# Mutating a nanobody against CD166

The target is the Ig-like V-type domain of human CD166 antigen.

Target sequence: WYTVNSAYGDTIIIPCRLDVPQNLMFGKWKYEKPDGSPVFIAFRSSTKKSVQYDDVPEYKDRLNLSENYTLSISNARISDEKRFVCMLVTEDN

Starting nanobody, with both chains numbered sequentially: QLQLVESGGGLVQAGGSMRLSCAASRNIDNFEMGWHRQAPGKQRELVAKIAFTFTKYADSVKGRFTISRDNTKNTVYLQMNSLKVEDTAVYYCAAEDLMRDPEYWGQGTQVTVSS

Computed backbone of the complex, before any changes:
């Protein structure tokens, strides 16, 4: 993992990988709560090109998941200091 | 919670065809749906799975079985052609929530292929 630094009010940009696998089915982002449980936040299938955001009030209207699975969080807040995890799933997995 | 109910199993002669259905209790658009089977004395094995437009088949059924889905009916099908005695098993529908990770299983339907 790595740390992304940002200022208040800026857009946090968190890349998933340098390249996207050829046989990708979908990718998704989550963060981990202090108790270790996941909160899933964004999902994009490779075939639909549409993005689905889970209903997390803290991130309402602040998220963008790009076609290369980069997660963007607008209007940065102290509460955005979390461990975010990207998962890319291929058809062989 | 997602509930899965299989139907369409029964007795069929070798060389025959049969279609299994799996009805889901809610929308399955973002689920990976699959069919598994378990013959007596054997471990459960994957038969076929489908997510979005991607399908995968066990080598033993390629060219004979076809998985499909109708999202307007929340239903997944397994078309089984050119059936063999070794296809005899209990067939289970399975679903994985691709967004949130939980897996769900049906109770199974018996398929018996007689020679």

All structures and binding outcomes here are predictions, and none has been checked by experiment.

1. F54L, in the binder's CDR2 loop, leaves computed binding as poor as before. Neither the starting nanobody nor this variant docks reliably, so there are no contacts to compare.

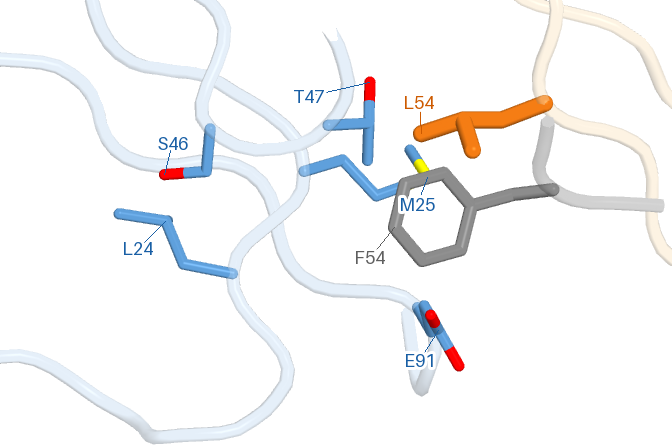
F54L, with the old side chain in gray, the new one in orange and target residues, including Met25, Thr47 and Glu91, in blue. Only one of the repeated predictions is pictured each time, with dashes for its possible hydrogen bonds; only those that persist from model to model count as bonds in the text.

2. N30Q in CDR1, with M99W and R100Q in CDR3, does nothing for predicted affinity. The nanobody still finds no definite place on the target.

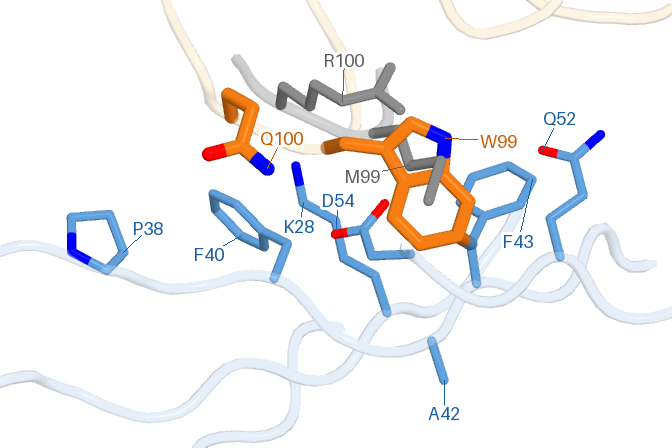
M99W and R100Q with target Lys28, Phe40, Phe43 and Asp54.

3. With F54Y, the modelled interaction is about the same. Adding a hydroxyl to the ring is not enough to settle the binder in one orientation.

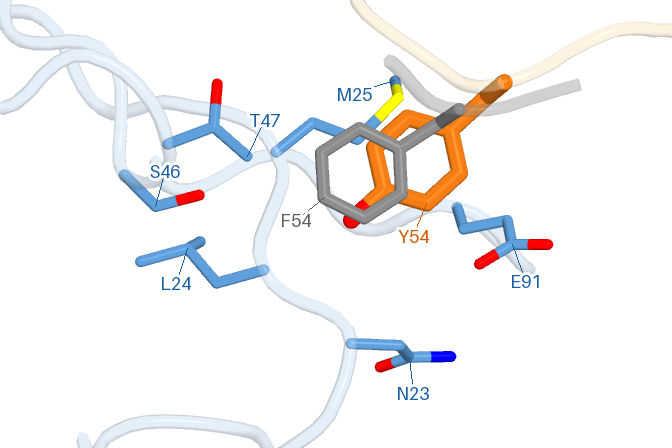
F54Y with target Met25, Thr47 and Glu91.

4. F54M, joined by L98F and D101E in CDR3, gives equally poor computed binding. Docking remains uncertain, and the starting design is still the parent sequence.

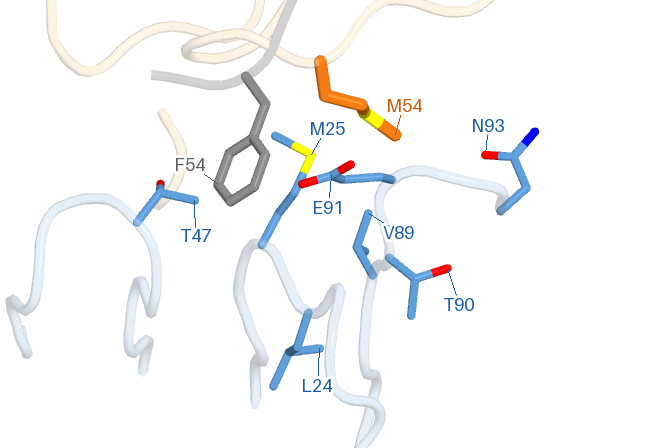
F54M with target Met25, Thr47 and Glu91.

5. F52Y and F54H in CDR2, with E96I in CDR3, raise predicted affinity, and all three enter the parent sequence. The binder now has a defined position: its Tyr52 rests against target Ser45 and Thr47, and its His54 against target Met25 and Glu91. Binder Ile96 makes no consistent contact. The more polar rings plausibly suit this partly polar patch, but no single mutation can take the credit.

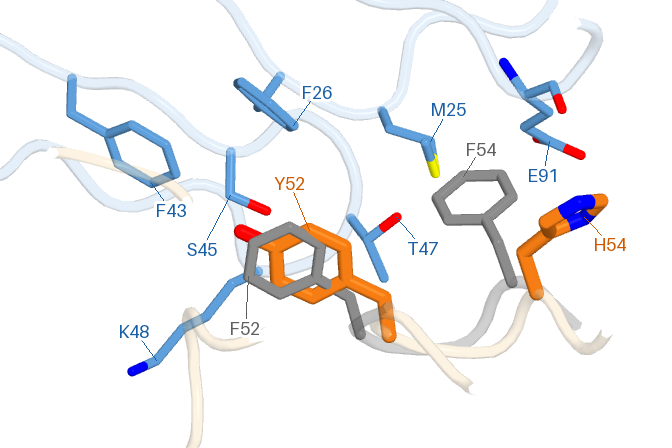
F52Y and F54H with target Met25, Ser45, Thr47 and Glu91.

6. A51I, in CDR2, makes the modelled interaction stronger and is carried forward. Alanine only grazes target Met25, whereas isoleucine sits against it. The larger branched side chain probably buries more of the methionine's nonpolar surface.

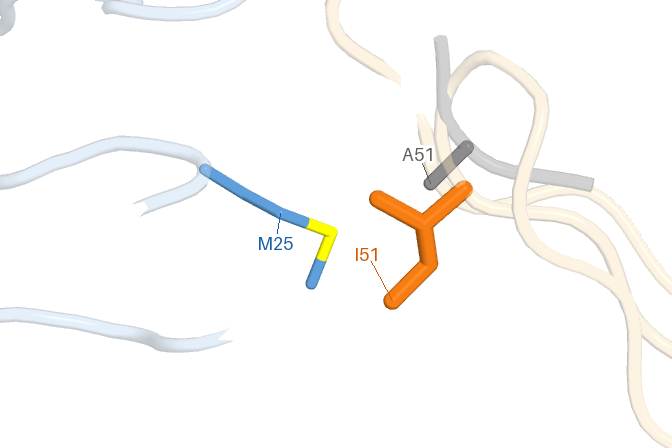
A51I with target Met25.

7. After K56R in CDR2, computed binding holds level. The lysine has no lasting target contact, and arginine merely brushes target Asp92 and Asn93. Elsewhere, binder Asp101 meets target Phe40 without evident benefit. The parent sequence keeps lysine.

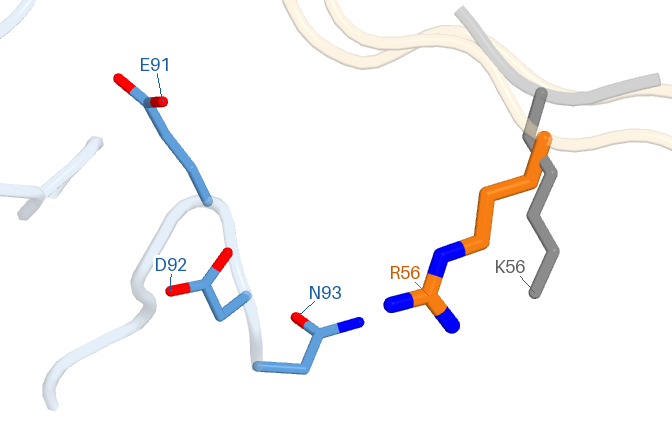
K56R with target Glu91, Asp92 and Asn93.

8. T55P leaves predicted affinity about where it was and is not kept. Neither residue at this CDR2 position engages the target. Binder Lys56 gains a hydrogen bond to the backbone of target Glu91, and binder Asp101 again reaches target Phe40, so added contacts need not mean a better prediction.

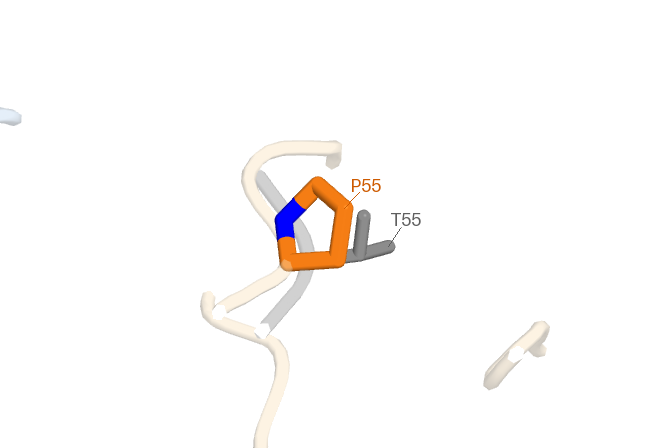
T55P, with no target residue near enough to draw.

9. Y52F makes the modelled interaction slightly weaker, so tyrosine stays. Tyrosine lies against target Met25, Thr47 and Lys48 and hydrogen-bonds to Ser45, while phenylalanine touches Met25, Phe26 and Ser45 without that bond. Binder His54 also loses target Met25 and Glu91, although binder Asp29 gains a salt bridge to target Lys48 and binder Met99 reaches target Phe40 and Ile41. The hydroxyl may help hold CDR2 in place.

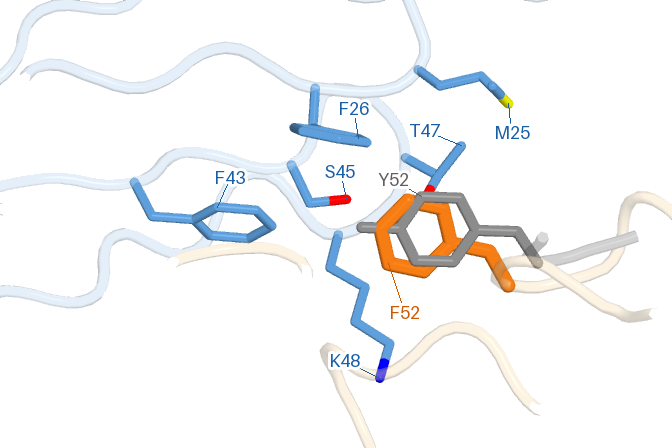
Y52F with target Met25, Phe26, Ser45, Thr47 and Lys48.

10. With P102R in CDR3, computed binding goes up sharply, and this variant becomes the parent sequence. The contacts do not explain the gain. Neither residue steadily touches the target, and the new contact between binder Asp101 and target Phe40 brings no benefit in variants 7 and 8. Replacing proline may free the loop's backbone, or the added charge may matter, but both ideas are conjecture.

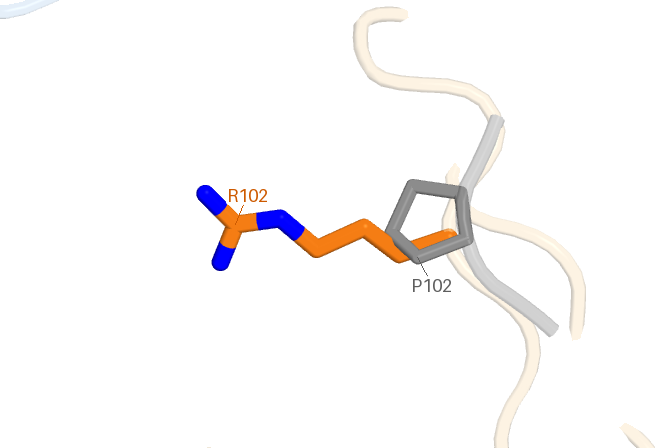
P102R, with no target residue near enough to draw.

11. D29E in CDR1, with M99F and R100H, has little net effect on predicted affinity, and none is retained. Binder Glu29 adds a salt bridge to target Lys48, which aspartate simply touches. Binder Phe99 keeps most of methionine's contacts, exchanging target Tyr53 for Phe40 and Ile41. Binder His100 replaces arginine's salt bridge to target Asp54 with a hydrogen bond and meets target Phe40, which binder Asp101 leaves. Gains and losses may cancel, or each may be small.

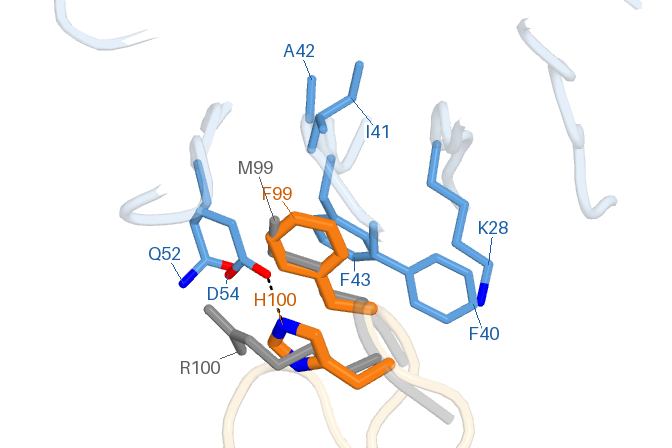
M99F and R100H with target Phe40, Ile41, Phe43 and Asp54.

12. H54Y leaves the modelled interaction essentially unchanged. Both rings lie against target Met25 and Glu91 and hydrogen-bond to the glutamate, so they appear to do the same job. Histidine remains in the parent sequence.

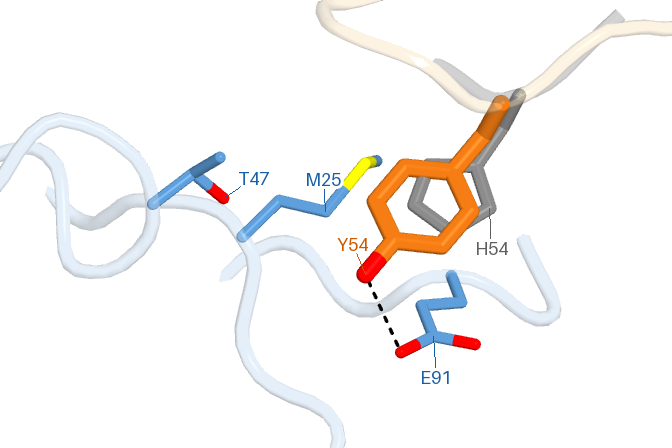
H54Y with target Met25, Thr47 and Glu91.

13. N30L, I51K and D101W together send computed binding far down and are discarded. In the parent sequence, binder Asn30 touches target Phe43, binder Ile51 covers target Met25, and binder Asp101 forms a salt bridge with target Lys28 beside Phe40. The variant no longer docks reliably. Putting a charge next to methionine and removing the lysine's acidic partner are both plausible causes, but the three mutations cannot be separated.

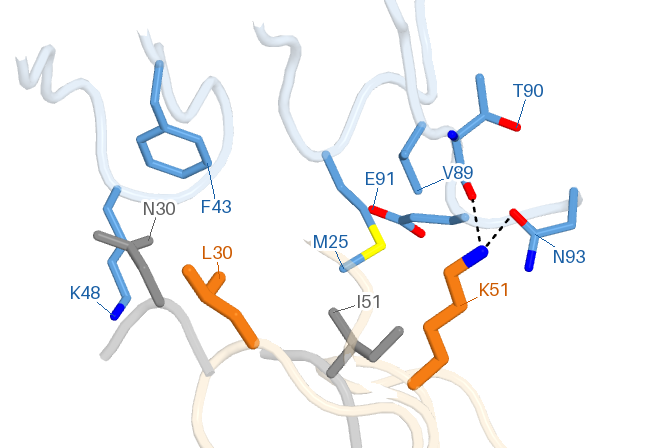
I51K and N30L with target Met25, Phe43, Lys48 and Glu91.

14. For M99W alone, predicted affinity is lower, and methionine stays. Methionine fits among target Ala42, Phe43, Gln52, Tyr53 and Asp54 while its backbone hydrogen-bonds to Lys28. Tryptophan preserves that bond but trades target Ala42 for Phe40. Its bulky, rigid ring system probably fits less well than methionine or the phenylalanine of variant 11, both of which reach Ala42.

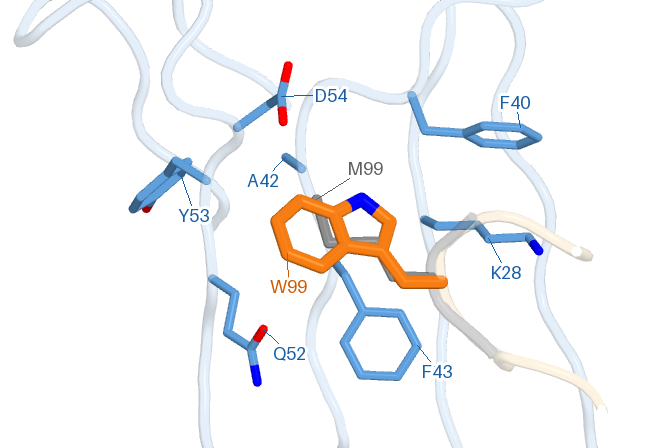
M99W with target Lys28, Phe40, Ala42, Phe43 and Tyr53.

15. Combining Y52F, H54R and R102P makes the modelled interaction much weaker, and the parent sequence stands. Binder Phe52 lacks the hydrogen bond to target Ser45, while binder Met99 and Asp101 lose target Tyr53 and Phe40, respectively. New contacts fail to compensate, including salt bridges from binder Arg54 and Asp29 to target Glu91 and Lys48. Binder position 102 still has no steady contact, yet variant 10 suggests that restoring proline accounts for much of the loss.

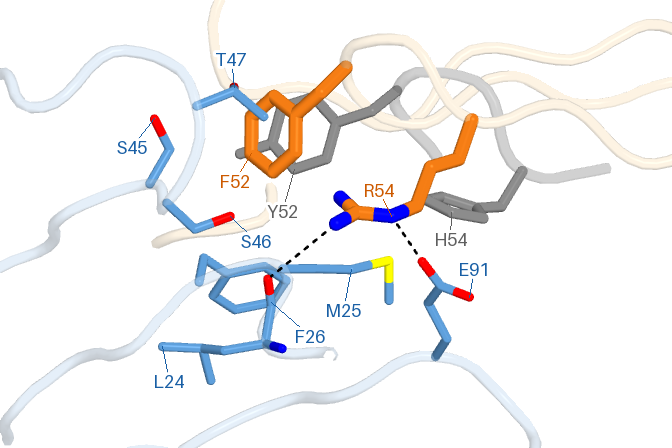
Y52F and H54R with target Leu24, Met25, Ser45 and Glu91.

16. H54R by itself leaves computed binding about the same and is not adopted. Arginine gives up histidine's contact with target Met25 but forms a salt bridge with Glu91 and a hydrogen bond to its backbone. Binder Lys56 also bonds to the backbone of target Asn93. This even exchange makes H54R an unlikely main cause of the drop in variant 15.

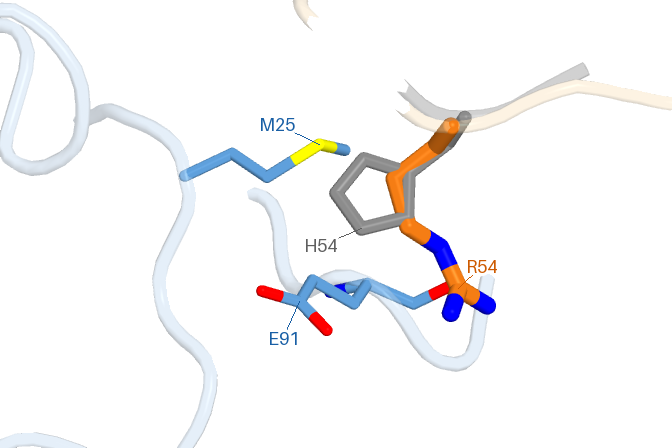
H54R with target Met25 and Glu91.

17. R100Y yields similar predicted affinity, so arginine is retained. Tyrosine hydrogen-bonds to target Asp54 in place of the salt bridge. It and binder Met99 now touch target Phe40, while binder Asp101 no longer does. A positive charge here seems dispensable when a polar link to the aspartate remains.

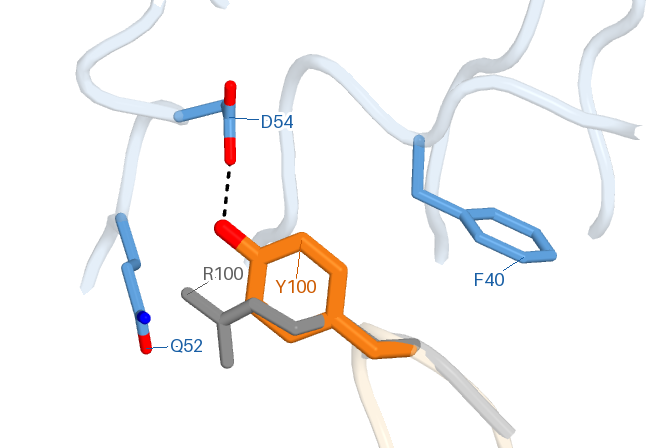
R100Y with target Phe40, Gln52 and Asp54.

The best design is variant 10, which carries A51I, F52Y, F54H, E96I and P102R. Its predicted affinity is far higher than that of the starting nanobody, although confidence in its modelled interface is only moderate.

Final sequence: QLQLVESGGGLVQAGGSMRLSCAASRNIDNFEMGWHRQAPGKQRELVAKIIYTHTKYADSVKGRFTISRDNTKNTVYLQMNSLKVEDTAVYYCAAIDLMRDREYWGQGTQVTVSS

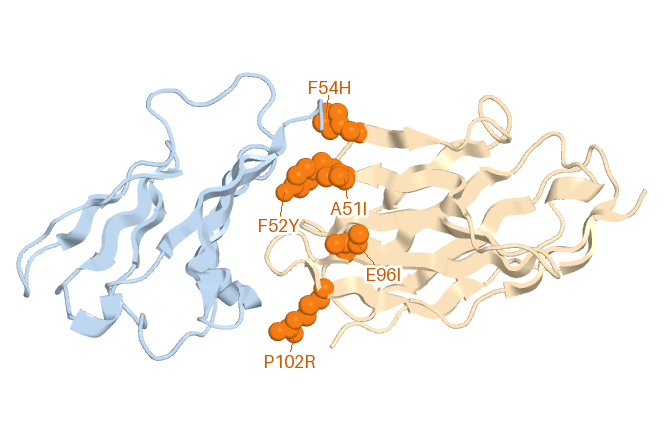
The final complex, with the target in pale blue, the binder in pale orange and the side chains that differ from the start as orange spheres.

The predictions favor a binder that holds this target mainly through CDR2 and CDR3, with CDR1 residues Asp29 and Asn30 resting on target Lys48 and Phe43. In CDR2, they prefer nonpolar isoleucine over alanine at position 51, against target Met25. At binder position 52, tyrosine has a slight edge over phenylalanine, probably through its bond to target Ser45. Once the binder is docked, its position 54 accepts histidine, tyrosine or arginine, each offering a hydrogen bond to target Glu91.

In CDR3, the favored design surrounds target Lys28 with backbone hydrogen bonds from binder Leu98 and Met99 and a salt bridge from Asp101. The leucine also covers target Phe26 and Phe43. Flexible methionine suits binder position 99, and position 100 accepts a charged or neutral partner for target Asp54. Arginine is strongly preferred to proline at binder position 102, despite making no steady contact.

The predictions argue against proline at binder position 102, tryptophan at 99, and the combination of N30L, I51K and D101W.